Substitutions in a minibinder directed at an OB-fold protein

A tryptophan on a short helical stretch, flanked by charged residues and a valine, marks the site studied here. The target was an OB-fold nucleic acid binding domain-containing protein from a Marinimicrobia bacterium, and the binder was a helical design of 91 residues. Every structure and binding outcome described was predicted computationally, not measured.

Target sequence: MGAYGFFLHQKEETKFTDKPSLTISSKDLFWRFEVGEGNNIVGEIVSVSGMITDISDSSISLNNSVICWIEKNSFEKRLNKNDTISLRGRCLGFDKNQKKVQLDYIKILDS

Starting binder: SEEDMSDPELIAVLAELLEAHKGYAQRFLRAFARGDSEETLERIFNTVEAIARRFARLVLQLVDQGASDATLAELMVLVKEMNGYYEAITS

Modelled complex:
Amino acid sequence: MGAYGFFLHQKEETKFTDKPSLTISSKDLFWRFEVGEGNNIVGEIVSVSGMITDISDSSISLNNSVICWIEKNSFEKRLNKNDTISLRGRCLGFDKNQKKVQLDYIKILDS
Amino acid sequence: SEEDMSDPELIAVLAELLEAHKGYAQRFLRAFARGDSEETLERIFNTVEAIARRFARLVLQLVDQGASDATLAELMVLVKEMNGYYEAITS
């Protein structure tokens, strides 16, 4: 990975910290992709709210509809299944096999 | 207006849009097989797309209004049918 690749990674981090372009529930985000209206969201920073339906070392799922890729122990707040949370992340797109919207660069938002 | 409609009323409108979409998609495929002009095909396809967009808007309205799990399951059936017809004409 040369200097150009490093530069592109820095741009992605800066974009994440600026502001979200959309605030939406996990259900609305999922259905937006299901009806074919999600293309303009891919690559954008979004704020998503929903109920935690699954937690693993590498991911948090909201309403079984949005999977958020995380790093283990990267959050100050303890998270539990069935908690309702808001988070911010970069939309990676929709996985048609898993039927889930994927996010990364996750930051959990406090109420 | 659509903002004042109940979930069953909106589902009925979605079913009507699905039937209309199916009809225009079939018309497009027949016109294509017949060798109709590009202008004719474009007009039919634009109607197909307009119906699909209205369908999508109403689905998202139902979701935003807090549709029940039963309603969401019904929506998924309708959406899968709509997507299937659309894929048939765009593939």

Each variant was made from the best design so far, the incumbent, and compared with it. All substitutions were in the binder.

1. A56M, V63A and D69H altered Ala56, which lay against target Val35; Val63, against target Lys27, Asp28 and Trp31; and Asp69, which grazed Lys27. The variant seemed, in prediction, to bind far less strongly than the incumbent. No reliable pose emerged, but methionine may have crowded Val35 while alanine left Trp31 less covered.

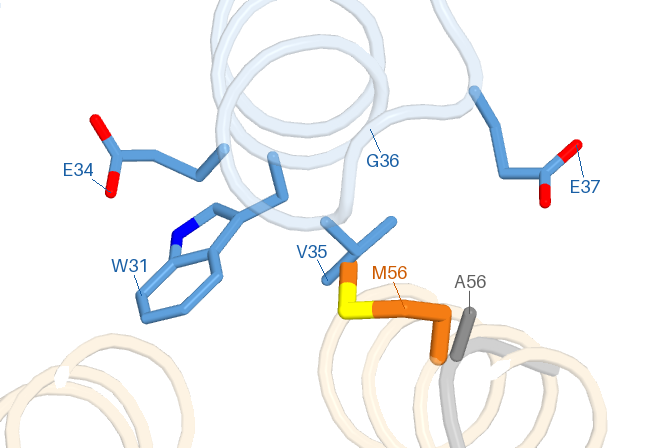
A56M near target Trp31, Glu34 and Val35, with the old side chain gray, the new one orange and target residues blue. The close-ups each come from a single predicted structure, whose polar contacts are dashed; some don't hold up in repeat predictions, and the text doesn't count them.

2. L60F, D64N and D69S replaced Leu60, which contacted target Trp31, Arg32 and Val35; Asp64, close to the like-charged target Asp28; and Asp69. The predicted outcome was a large loss, with no dependable binding mode. Removing a repulsion should have helped, so suspicion fell on the rigid ring at position 60.

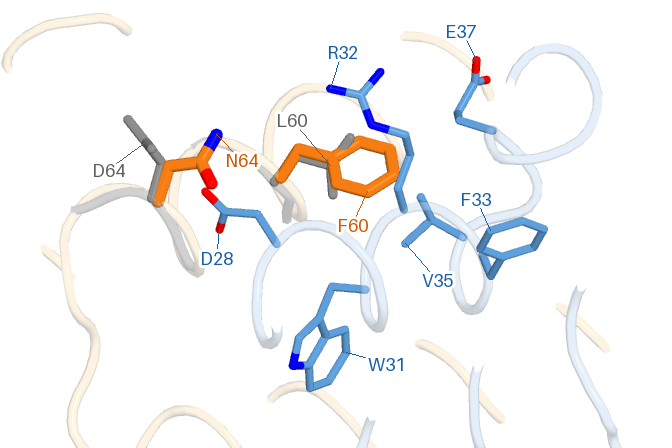
L60F and D64N near target Asp28, Trp31, Arg32 and Val35.

3. R53Y, V59A and M76V changed Arg53, which brushed target Glu37; Val59, against target Trp31 and Val35; and Met76, against target Phe30, Trp31 and Glu34. Computed affinity went sharply down. The binder could not be placed with confidence, perhaps because the smaller side chains weakened the nonpolar enclosure of Trp31.

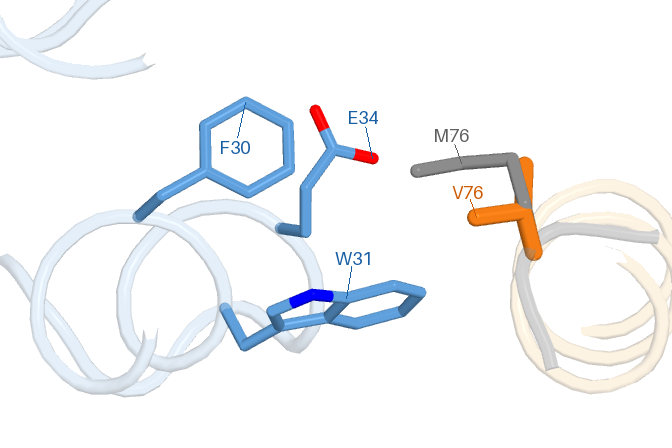
M76V near target Phe30, Trp31 and Glu34.

4. L60W, V63L and D64K affected two neighbours of target Trp31 and the acid facing target Asp28. Modelling suggested that the binder lost much of its affinity and had no well-defined pose. Lysine ought to have suited Asp28, but the two larger hydrophobic residues may have overfilled the space beside Trp31.

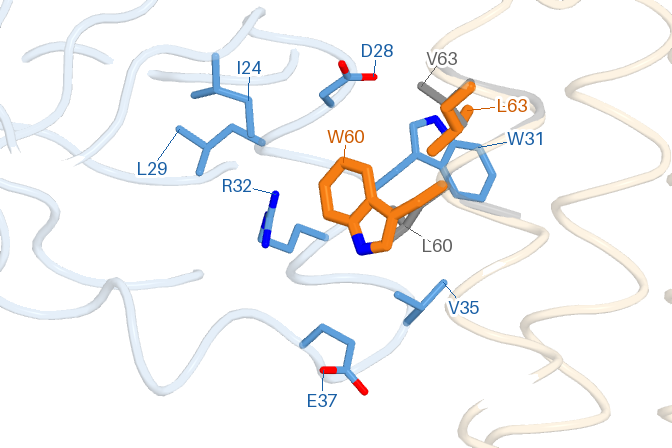
L60W and V63L near target Asp28, Trp31, Arg32 and Val35.

5. A56E, L60M and V79I replaced three residues around target Val35, of which Leu60 and Val79 also met Trp31. Predicted binding appeared far weaker than the incumbent's. The pose was uncertain, although a carboxylate pressed against valine, near target Glu37, was a plausible liability.

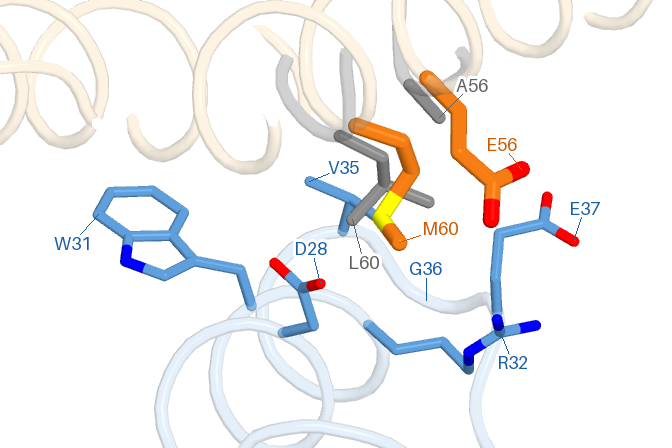
A56E and L60M near target Trp31, Val35 and Glu37.

6. V63E and N83Q changed Val63, beside target Asp28 and Trp31, and Asn83, which hydrogen-bonded to the backbone of target Glu34. Against the incumbent, the modelled result was a heavy loss. No trustworthy complex formed; glutamate may have repelled Asp28, and glutamine may have been too long for the backbone bond.

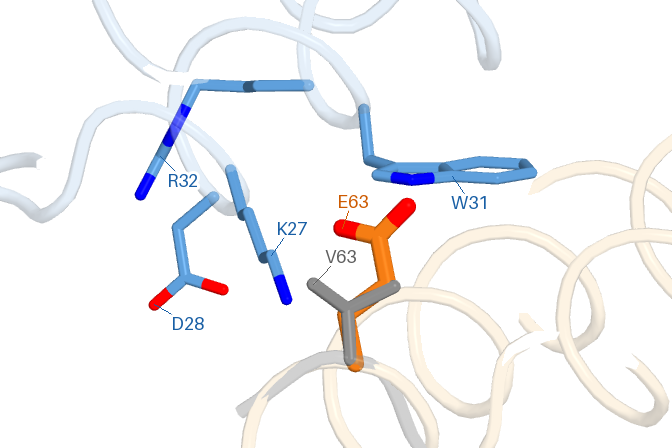
V63E near target Lys27, Asp28 and Trp31.

7. R27E, D64R and N83S altered binder Arg27, which had no steady contact; Asp64, facing target Asp28; and Asn83, bonded to the target backbone. Predicted affinity went up, and the variant became the incumbent. Arg64 lay against Asp28 and formed a salt bridge with it, despite the nearby target Arg32. Binder Glu27 made no lasting contact, Ser83 only grazed target Glu34, and binder Leu41 gained target Phe7. Turning repulsion into attraction was the likeliest benefit, though it was not isolated.

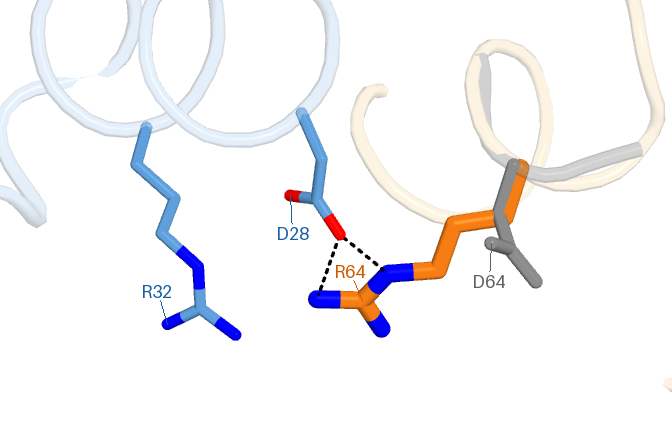
D64R near target Asp28 and Arg32.

8. L41M, E42Y and L60G replaced Leu41 and Glu42, both against target Phe7, and the central Leu60. The calculations suggested a severe loss of affinity, without a credible pose. Glycine probably left a cavity over target Trp31 and Val35, and may have loosened the binder's helix.

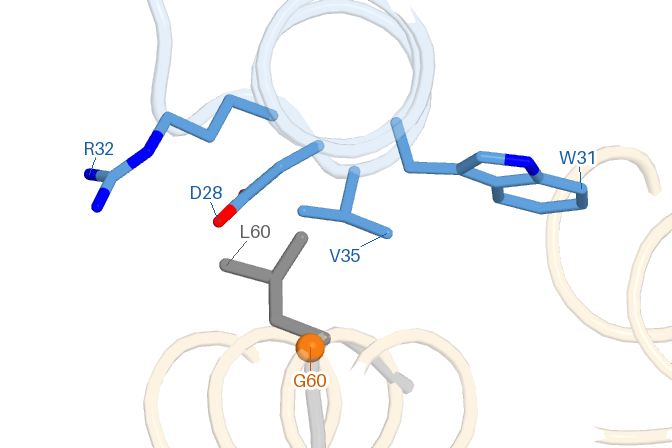
L60G near target Trp31, Arg32 and Val35.

9. R64A and M76L changed the partner of target Asp28 and the methionine against target Phe30, Trp31 and Glu34. The variant was predicted to bind less strongly than the incumbent. Ala64 scarcely reached Asp28, while Leu76 kept Trp31 and Glu34 but lost Phe30. The missing salt bridge was the more probable cause.

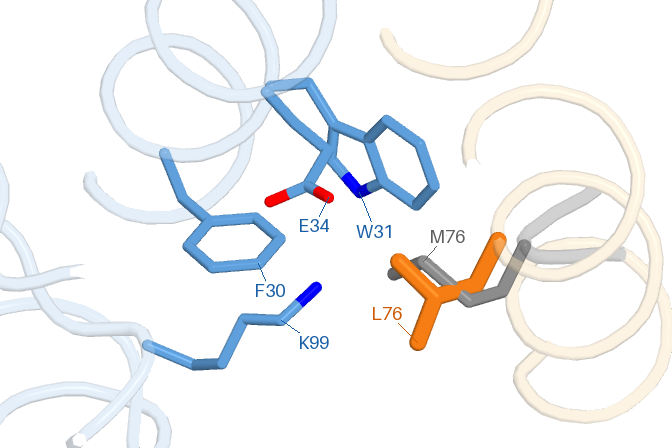
M76L near target Phe30, Trp31 and Glu34.

10. A52R and M76G replaced Ala52, which had no stable contact, and Met76, beside target Phe30, Trp31 and Glu34. The computed outcome was a gain, and both substitutions were carried forward. Arg52 formed a salt bridge with target Glu37, while Gly76 only skimmed Trp31. The pose shifted, bringing binder Val79 onto target Val35 and breaking contacts with target Gly2, Tyr4 and Phe7. The new charge pair, the room left by methionine, or both may have been responsible.

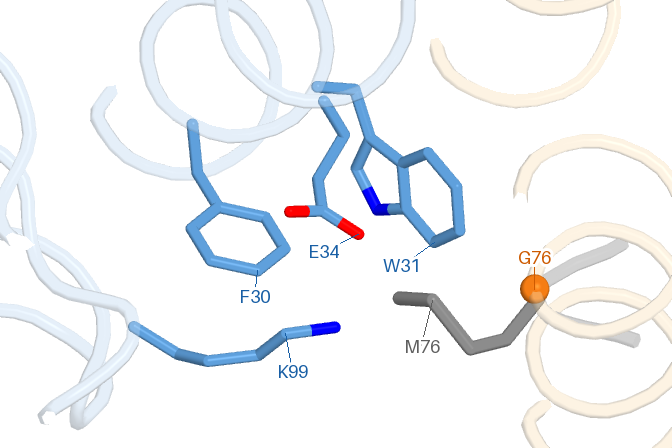
M76G near target Phe30, Trp31 and Glu34.

11. V79K and S91M changed Val79, against target Val35, and the terminal Ser91, which had no steady contact. Modelled affinity fell steeply. The pose moved, and Lys79 paired with target Glu34 but left Val35 and approached the like-charged target Lys99; Met91 stayed free. A salt bridge apparently could not replace nonpolar packing here.

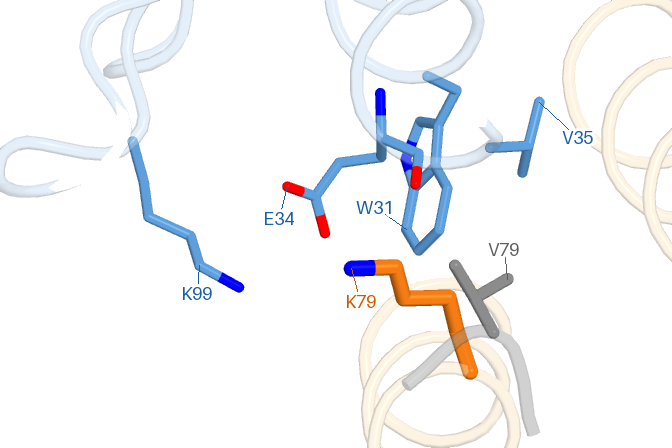
V79K near target Glu34, Val35 and Lys99.

12. M5L, E38D and Q65R altered three residues without persistent target contacts. Modelling indicated that the binder retained about the same affinity, and the incumbent stood. None of the new side chains engaged the target, consistent with that result.

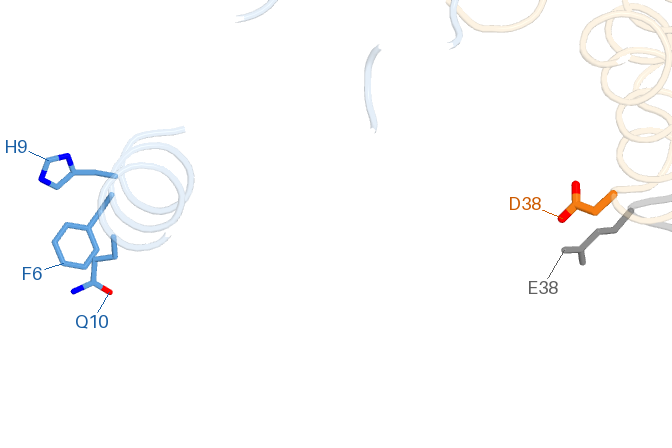
E38D with target Phe6, His9 and Gln10.

13. F45E and L60M replaced Phe45, by then without a steady contact, and Leu60, against target Trp31, Arg32 and Val35. The variant seemed to bind less strongly in the model. Glu45 made no stable contact, and Met60 exchanged Val35 for target Asp28. Binder Val59 also lost Trp31, and Val79 lost Val35, suggesting that branched leucine held this hydrophobic cluster together better than flexible methionine.

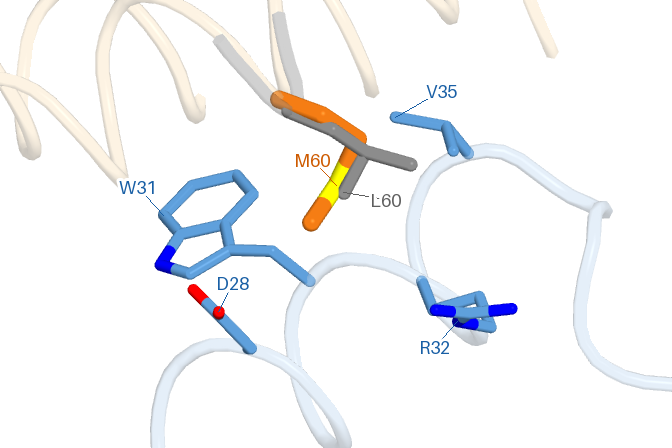
L60M near target Asp28, Trp31, Arg32 and Val35.

14. D7N, R52K and L75A changed the noncontacting Asp7; Arg52, paired with target Glu37; and Leu75, against target Trp31. The predicted outcome was essentially a draw, so the incumbent remained. Lys52 merely brushed target Val35, Ala75 left Trp31, and binder Arg64 lost its bridge to target Asp28. A new salt bridge between binder Asp69 and target Lys27, with Val63 reaching Asp28, may have compensated, but the contacts did not fully explain the result.

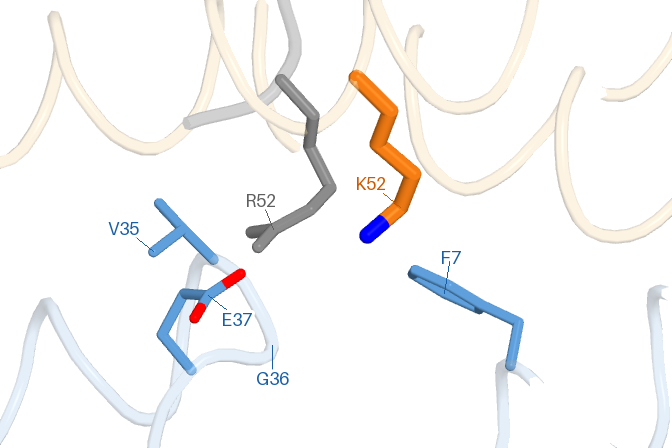
R52K near target Val35 and Glu37.

15. V59W, L60F and L75I replaced three residues in contact with target Trp31. Computed affinity dropped markedly, and no convincing pose was found. Two aromatic rings were probably too bulky for a pocket that also had to admit the target's tryptophan.

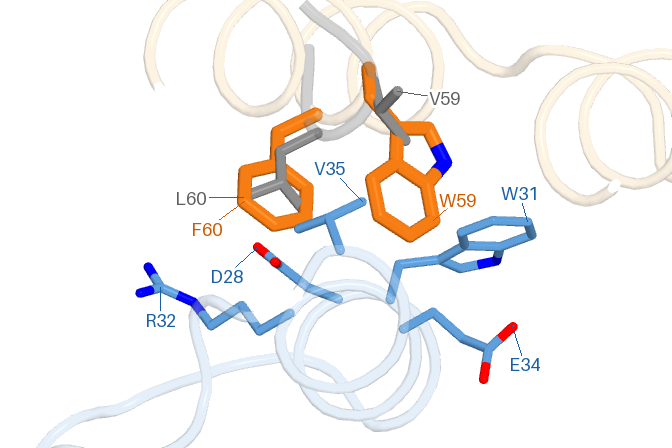
L60F and V59W near target Trp31, Arg32 and Val35.

16. L10V, Q65R and S83N altered Leu10 and Gln65, neither in steady contact, and Ser83, which grazed target Glu34. Modelling suggested that the binder gained affinity, making this the new incumbent. Asn83 restored the hydrogen bond to the Glu34 backbone, and binder Val79 regained target Trp31. Val10 and Arg65 made no lasting contacts, and Q65R had appeared in neutral variant 12, so asparagine was the likeliest contributor.

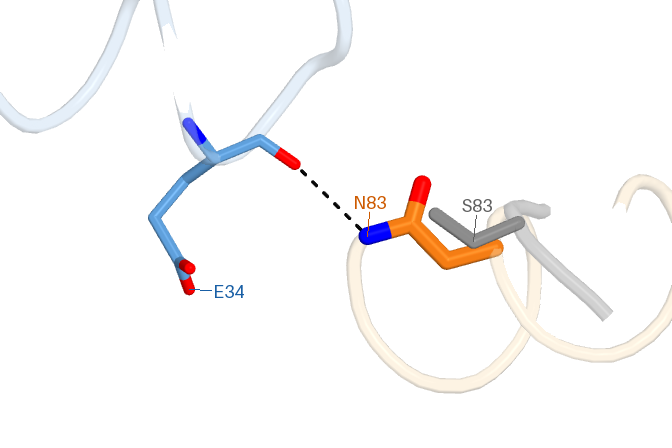
S83N near target Glu34.

17. L60M and V63S changed Leu60, over target Trp31, Arg32 and Val35, and Val63, against target Lys27 and Trp31. The variant was expected to bind far less strongly than the incumbent. Its placement was unreliable; a small polar serine may have compounded the poorer packing seen with methionine in variant 13.

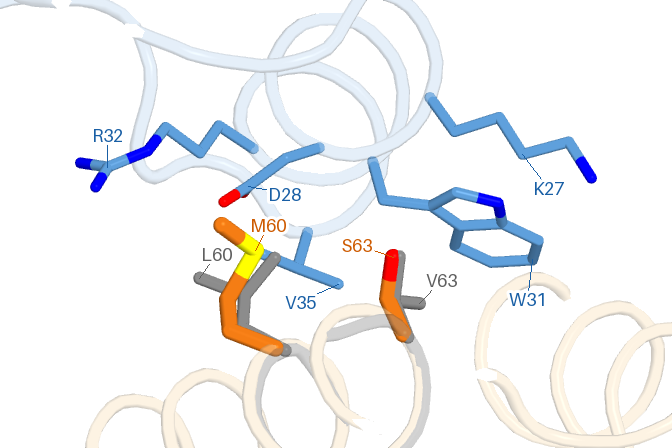
L60M and V63S near target Lys27, Trp31 and Val35.

18. L72Q and L75I replaced two leucines against target Trp31. The modelled outcome was a loss. Gln72 hydrogen-bonded to Trp31 and Ile75 still touched it, but binder Arg52 lost target Glu37 and Leu60 lost target Val35. New contacts with target Ala3, Tyr4 and Lys11 apparently did not make up for this disturbance of the main site.

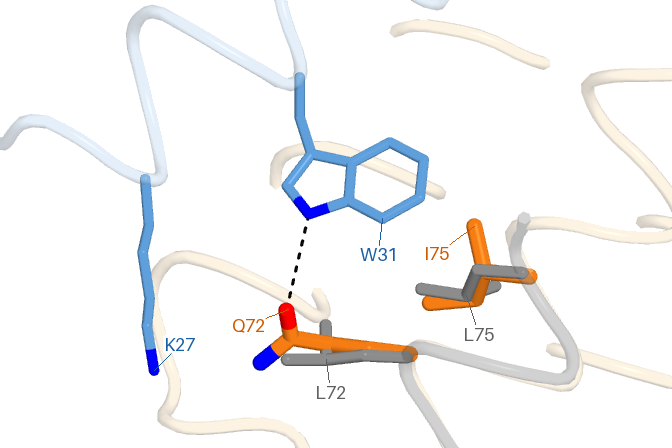
L72Q and L75I near target Lys27 and Trp31.

Variant 16 was the best design overall, with a confidently modelled interface and far better predicted binding than the start. It carried L10V, R27E, A52R, D64R, Q65R and M76G, with the original Asn83 restored.

Final binder: SEEDMSDPEVIAVLAELLEAHKGYAQEFLRAFARGDSEETLERIFNTVEAIRRRFARLVLQLVRRGASDATLAELGVLVKEMNGYYEAITS

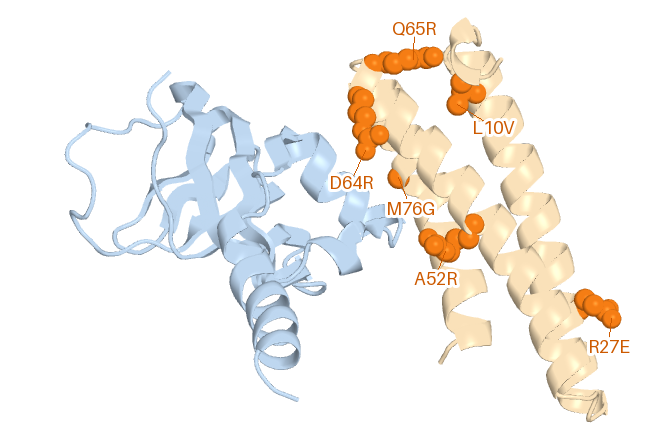
The final complex, with the target pale blue, the binder pale orange and side chains differing from the start as orange spheres.

The predictions favoured an aliphatic cradle for target Trp31 and Val35, built from binder Ala56, Val59, Leu60, Val63, Leu72, Leu75 and Val79. Every variant that replaced Leu60 or Val63 fared worse, although always with other substitutions present, whereas alanine at 75 and glycine at 76 were tolerated in their combinations. At the rim, the models favoured arginines at 52 and 64, facing target Glu37 and Asp28, and an asparagine at 83 to reach the backbone of target Glu34. They argued against aromatic bulk at 59 or 60, small side chains at 59, 60 or 63, an acid opposite Asp28, and polar or charged residues within the cradle, even where these formed a hydrogen bond or salt bridge of their own.